Client: The target is a helix-turn-helix transcriptional regulator from Pseudomonas: MLGLQQQTRADKMNQNLLKFETVAAKVQLSRKSIYDKIRNNQFPKPRKLGRASRWIESEINDWIQLLPTSASV

The starting minibinder is: SMLSNLRREIEEKLKQLSPKYLARVERDWEDFKEAYDEVIRNGGNGNGSSPLENRAIDMAYELIFAIDDLLEEQAAQ

The predicted pose of the binder on its target:
Amino acid sequence: MLGLQQQTRADKMNQNLLKFETVAAKVQLSRKSIYDKIRNNQFPKPRKLGRASRWIESEINDWIQLLPTSASV
Amino acid sequence: SMLSNLRREIEEKLKQLSPKYLARVERDWEDFKEAYDEVIRNGGNGNGSSPLENRAIDMAYELIFAIDDLLEEQAAQ
Repeated sequence: MLGLQQQTRADKMNQNLLKFETVAAKVQLSRKSIYDKIRNNQFPKPRKLGRASRWIESEINDWIQLLPTSASV
Repeated sequence: SMLSNLRREIEEKLKQLSPKYLARVERDWEDFKEAYDEVIRNGGNGNGSSPLENRAIDMAYELIFAIDDLLEEQAAQ
């Protein structure tokens, strides 16, 4: 039995939950900008953990990967 | 201020909910009002310069999202 496969599966199922401040740092956007994007369905919605909101890190990383590239480089 | 504008938006949206739907967010609304009042009592300007203000702003947006979902549900009835 491969323990690495088991750890990899657990990592996928136990994805990191990020606080707002960590999300803002990762995407380099203001608090207002992030919430405005969420309202427009242009940013991953948080999950509720009791009264707290937490973002799934893989969803943030996927969103970053889908950002358009600059044509002016 | 950002926080006062968000509170005004919440108040306007709450007026659109029937009593059945309003009851479902009543606790969250009271919790937000308490957080808002604490920001004011501590001299905050509502623009998110402190953890206390940022928490109140987050509560406001989460409440707006919840109310918007209920308004959609109400309109579908």

Consultant: Every structure and outcome here is a computed prediction, and none reflects a measured affinity.

Client: Is predicted binding up, down or flat after R27Q and D31Y in the binder?

Consultant: Flat, so the starting design remains the parent sequence. On helix 2, Q27 removes a positive charge from beside target R51. Y31 rests against that arginine but gives up the aspartate's salt bridge, and binder D28 loses its bridge to R51 too. Less repulsion may offset less attraction.

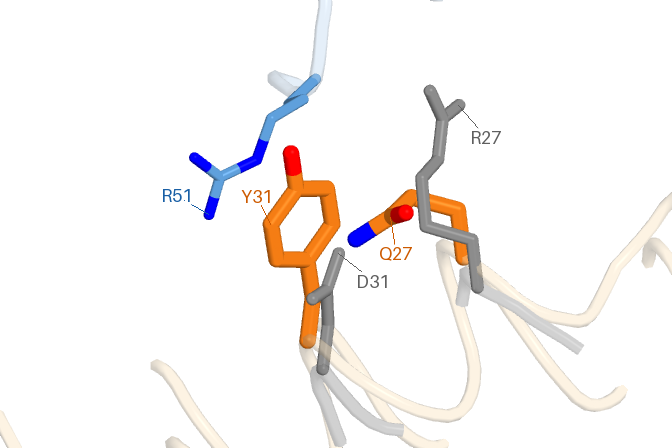
R27Q and D31Y are shown near target R51, with old side chains in gray, new ones in orange and target residues in blue. These views use one predicted model apiece and draw its polar contacts as dashes; some don't hold up in repeat predictions, and the text doesn't count them.

Client: Could S49D with E62A give the binder a tighter hold?

Consultant: Yes, a tighter hold is predicted, and both enter the parent sequence. Loop position 49 has no lasting target contact either way. On helix 3, E62 forms a salt bridge with target K48 and a hydrogen bond to target S53, whereas A62 only grazes S53. Binder I57 also leaves target R31. These losses do not explain the gain, and neither substitution can be credited alone.

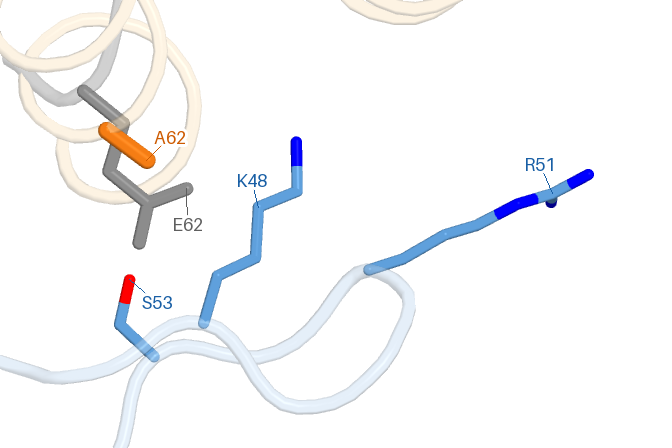
E62A is shown with target K48, R51 and S53.

Client: Is the E53D, L63N, E72I variant a stronger or weaker binder than the parent sequence?

Consultant: Stronger, by prediction, so all three are carried forward. They lie on helix 3, and none engages the target steadily before or after. The contacts leave this improvement unexplained.

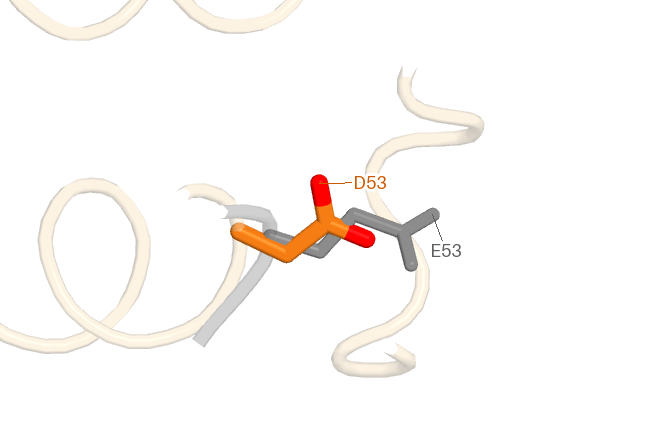
E53D is shown, with no target residue near enough to draw.

Client: Could D28T with F65M weaken the interaction?

Consultant: Yes, it is expected to weaken it greatly, and the parent sequence stays. There, D28 on helix 2 now pairs with target K48, a salt bridge that neutral threonine cannot make. F65 on helix 3 nestles against target Y35, I38 and P46, which methionine only brushes. Losing either the charge pair or the snug hydrophobic fit could be responsible.

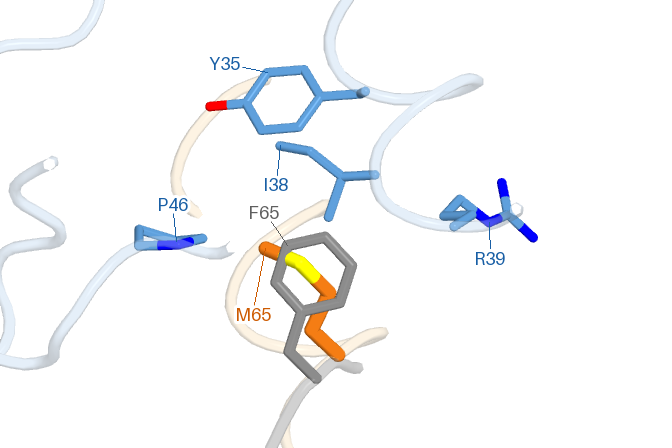
F65M is shown with target Y35, I38, R39 and P46.

Client: Does the E9Q, I64F variant bind less well than the parent sequence?

Consultant: Yes, far less well in the prediction, so it is set aside. On helix 1, Q9 reduces a salt bridge with target R39 to a hydrogen bond. On helix 3, F64 presses against R39, which isoleucine hardly reaches, and that arginine now meets binder F65 instead of Y61. The added packing apparently cannot make up for the lost charge or the rearrangement.

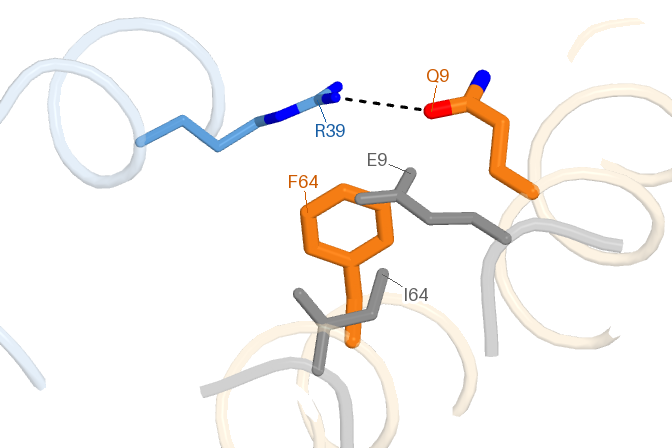
E9Q and I64F are shown with target R39.

Client: Up, down or flat: predicted binding after E9D, D28E and D58W?

Consultant: Sharply down, and none is kept. The variant cannot be placed reliably on the target, so its contacts are unknown. In the parent sequence, D58 on helix 3 forms a salt bridge with target R31 and a hydrogen bond to target Y35, a role that bulky, uncharged tryptophan seems unlikely to fill. The other substitutions keep their charge but alter their reach toward target R39 and K48, which may also matter.

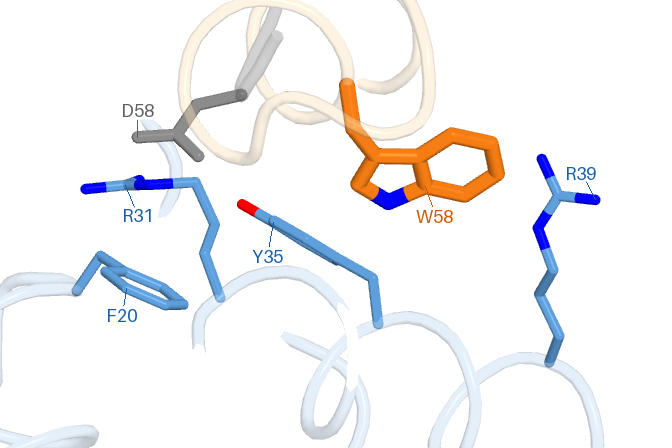
D58W is laid onto the parent's pose, with target F20, R31, Y35 and R39.

Client: Could N5E with K13L tighten the hold on the target?

Consultant: No, the modelled hold is looser, so the parent sequence stands. Neither helix 1 position makes steady target contact in either form. Elsewhere, binder F65 gains packing against target R39, while binder D31 stops lying against target R51. The effect may be indirect, but its cause is unclear.

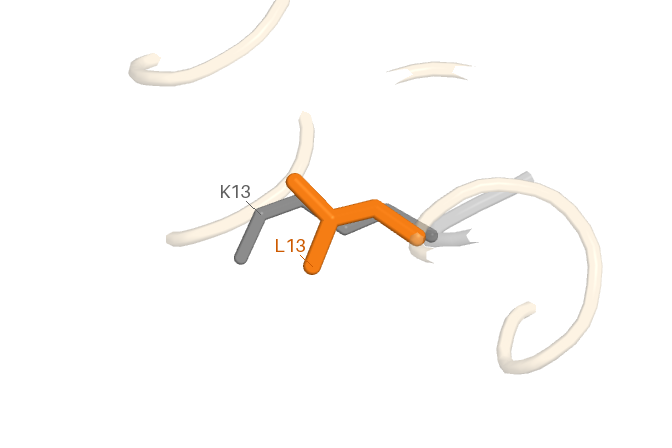
K13L is shown, with no target residue close enough to include.

Client: Is the Y61R, F65I variant stronger or weaker than the parent sequence?

Consultant: Much weaker, as computed, and it is dropped. No dependable bound arrangement emerges. In the parent sequence, Y61 on helix 3 lies against target Y35 and R39, a helical turn from F65. Replacing both rings probably removes a broad packing surface, and arginine brings positive charge toward an already basic region.

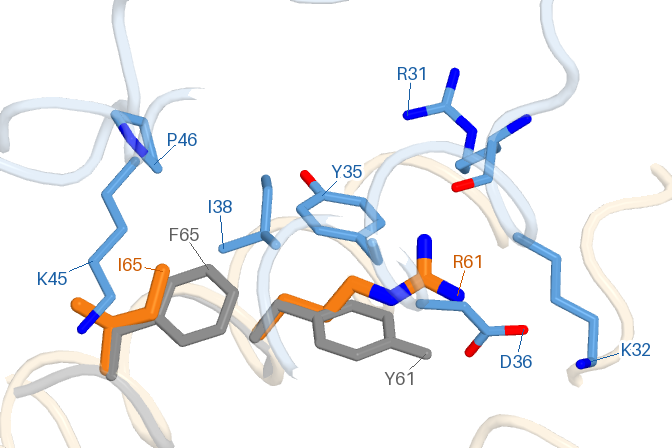
Y61R and F65I are laid onto the parent's pose, with target residues including R31, Y35, I38 and P46.

Client: Could A62K with F65Y weaken the interaction?

Consultant: Yes, a large weakening is predicted, so neither is adopted. Where alanine hardly meets target S53, K62 hydrogen bonds to it and to the backbone of target R51. Y65 bonds to the backbone of target Y35 and trades packing against target P46 for R39. Meanwhile, binder D28 loses its salt bridge with target K48. The new hydrogen bonds may not repay that loss, or the cost of adding a lysine near basic residues.

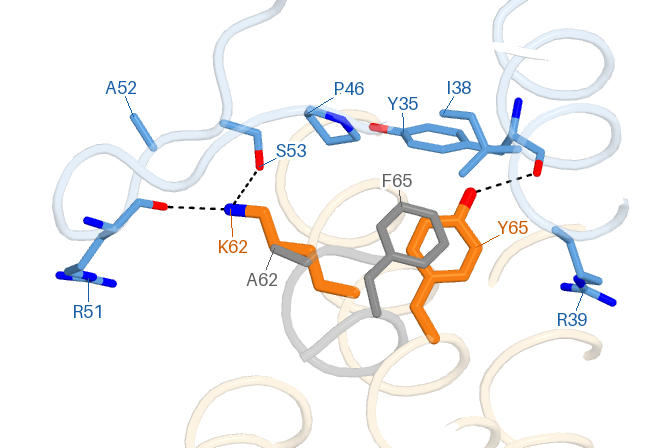
A62K and F65Y are shown with target residues including Y35, P46, R51 and S53.

Client: Does the D31K, N54E variant bind less well than the parent sequence?

Consultant: Yes, it is predicted to bind much less well and is not retained. Reversing the charge at binder position 31 removes its salt bridge and packing with target R51. On helix 3, E54 turns asparagine's hydrogen bond with target R31 into a salt bridge. The charge reversal is a plausible cause, though the longer side chain at 54 could contribute.

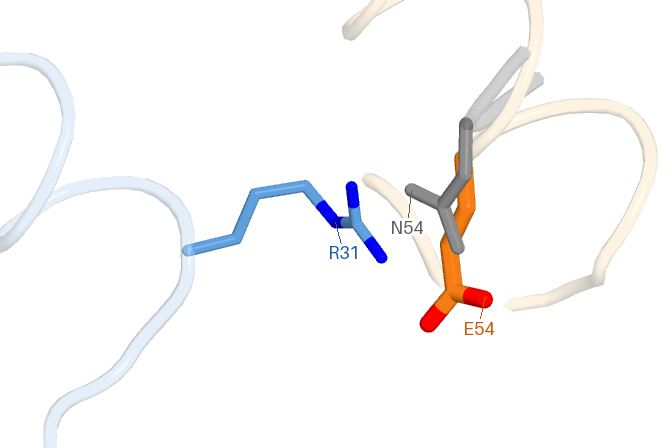
N54E is shown with target R31.

Client: Is expected binding up, down or flat after D31E and N54D?

Consultant: Down, leaving the parent sequence unchanged. E31 preserves the salt bridge and packing with target R51, and D54 replaces the hydrogen bond to target R31 with a salt bridge. These contacts look favorable and do not account for the decline, so matching charges alone is an unreliable guide.

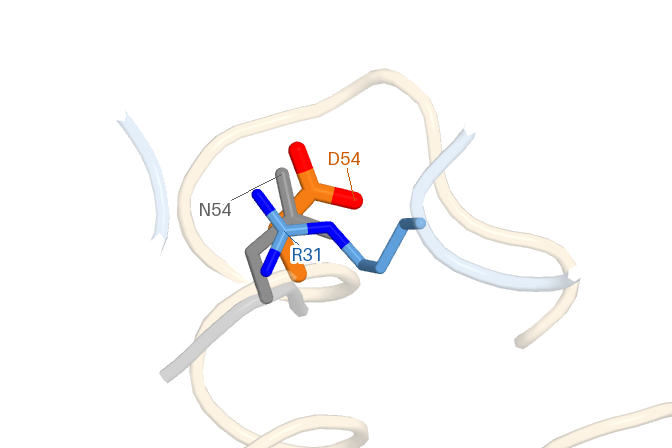
N54D is shown beside target R31.

Client: Could Y61A with F65L give a tighter hold?

Consultant: No, the computed hold is far looser, and both are discarded. A61 still touches target Y35 but no longer reaches target R39. L65 keeps target I38 and P46 but loses Y35. Although binder I57 regains contact with target R31, the smaller side chains probably cover this target helix too sparsely.

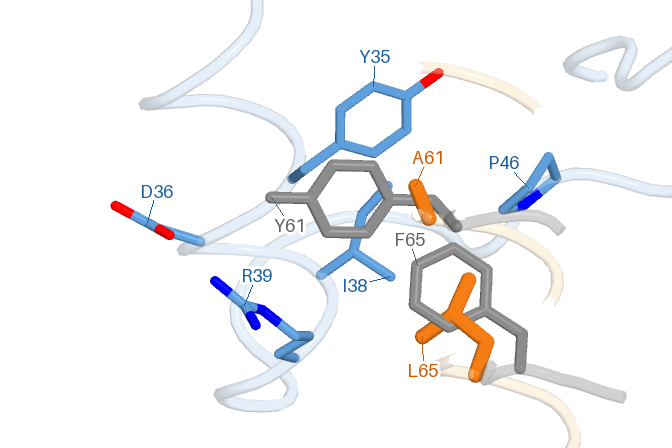
Y61A and F65L are shown with target Y35, D36, I38, R39 and P46.

Client: Is the R55W, F65W variant a stronger or weaker binder?

Consultant: Far weaker in the prediction, so the parent sequence stays. On helix 3, W55 removes a positive charge near target R51 but makes no stable contact itself. W65 meets target Y35, I38 and P46 just as phenylalanine does. The extra bulk may fit poorly, but the contacts give no clear reason.

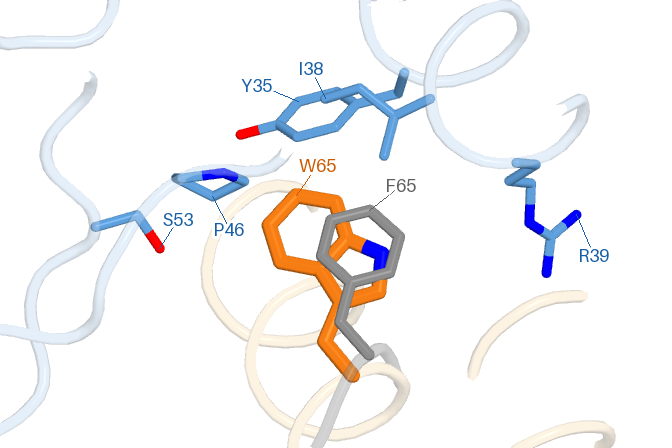
F65W is shown with target Y35, I38, R39, P46 and S53.

Client: Could E11K with R27K weaken the interaction?

Consultant: Unlikely; the pair is predicted to strengthen it and joins the parent sequence. Position 11 on helix 1 has no persistent target contact before or after, and K27 remains a positive charge near target R51. Binder D58 no longer sits close to the similarly charged target E21. That could ease repulsion, though it cannot be traced to either substitution.

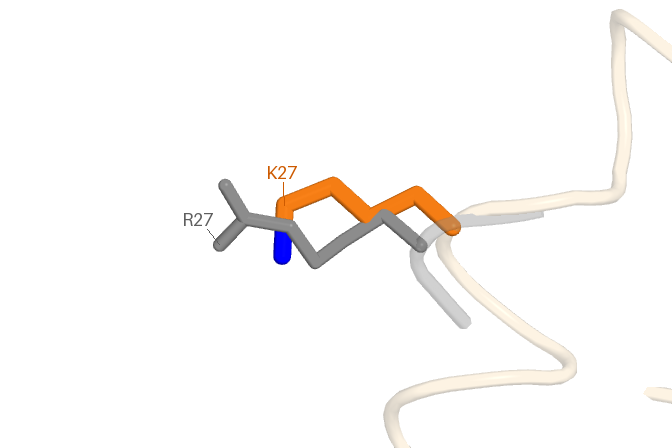
R27K is shown, with no target residue within drawing distance.

Client: Does the L6F, D58N, F65L variant bind less well than this parent sequence?

Consultant: Yes, far less well as modelled, and it is left behind. On helix 1, F6 loses leucine's faint contact with target R39. L65 lies against target Y35, I38, R39 and P46. N58 touches target F20 and hydrogen bonds to target R31, but gives up the salt bridge there and its contacts with Y35. The missing carboxylate is a reasonable suspect, although it is not isolated here.

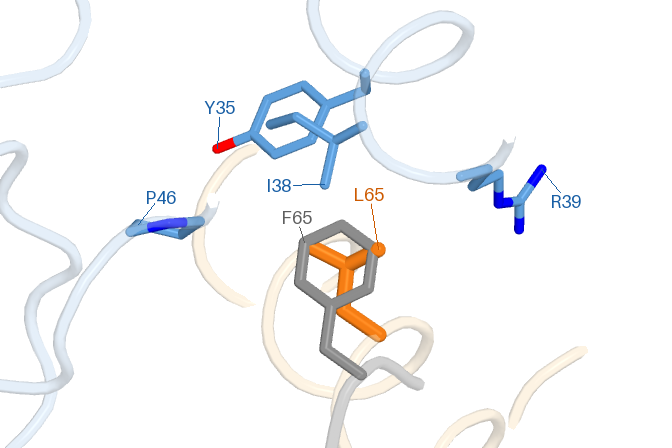
F65L is shown with target Y35, I38, R39 and P46.

Client: Up, down or flat: predicted binding after M59Q and F65L?

Consultant: Flat, so the parent sequence is retained. On helix 3, Q59 only skims target R51, where methionine packs against it. L65 keeps target I38 and P46 and exchanges Y35 for R39. Leucine thus seems tolerable at 65, at least alongside Q59. This suggests that the earlier F65L variants suffer mainly from their accompanying substitutions, or from the combinations.

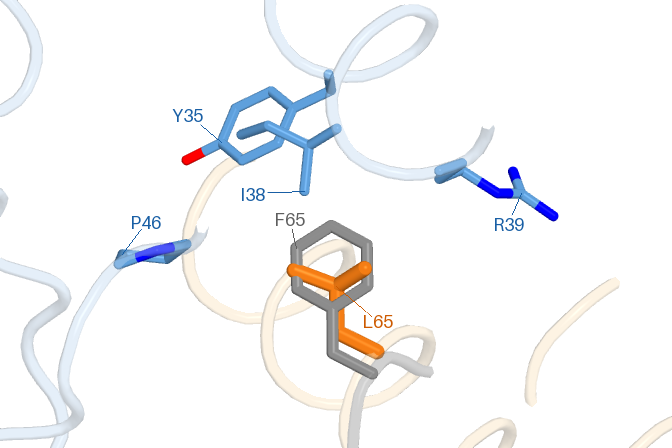
F65L is shown near target Y35, I38, R39 and P46.

Client: Could N54E with A62D give the binder a tighter hold?

Consultant: No, a much looser hold is expected, and neither is kept. E54 gains a salt bridge with target R31, and D62 a hydrogen bond to target S53. However, binder D28 and D69 lose their bridges to target K48 and K45, respectively, and binder D58 stops packing against target Y35. The local gains appear to come at the expense of the wider interface.

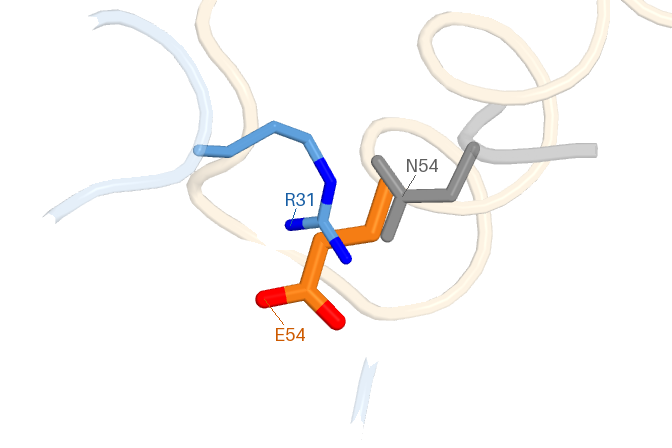
N54E is shown beside target R31.

Client: Which design comes out best overall?

Consultant: The one carrying E11K, R27K, S49D, E53D, E62A, L63N and E72I. It is predicted to bind far better than the start, with a confidently modelled interface: SMLSNLRREIKEKLKQLSPKYLARVEKDWEDFKEAYDEVIRNGGNGNGDSPLDNRAIDMAYANIFAIDDLLIEQAAQ

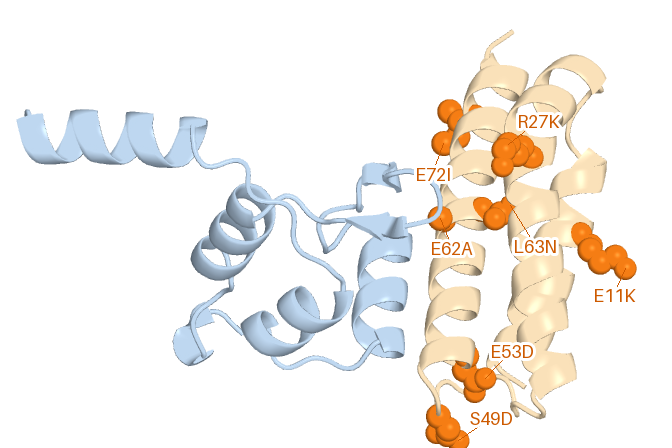
The whole final complex is shown with the target in pale blue, the binder in pale orange and side chains that differ from the start as orange spheres.

Client: What does this target want from a binder?

Consultant: The predictions favor a hydrophobic center surrounded by acidic side chains. Binder Y61 covers target Y35 and R39, while F65 covers target Y35, I38 and P46. Leucine can be tolerated at 65, but variants with methionine, isoleucine, tyrosine or tryptophan there fare much worse, as do those replacing Y61.

Around that center, the favored design pairs binder E9 with target R39, D28 with K48, D31 with R51, D58 with R31, and D69 with K45. Binder D58 also hydrogen bonds to target Y35, and binder M2 and M59 rest against target K32 and R51.

The predictions also favor neutral asparagine at binder position 54 and small alanine at 62. They argue against stripping the acids that form those pairs, and against adding an acid at 54 merely to gain a salt bridge. The improved variants leave the aromatic center and those acids intact, mostly changing positions with little target contact. Since every variant combines substitutions, these preferences for individual positions remain inferences.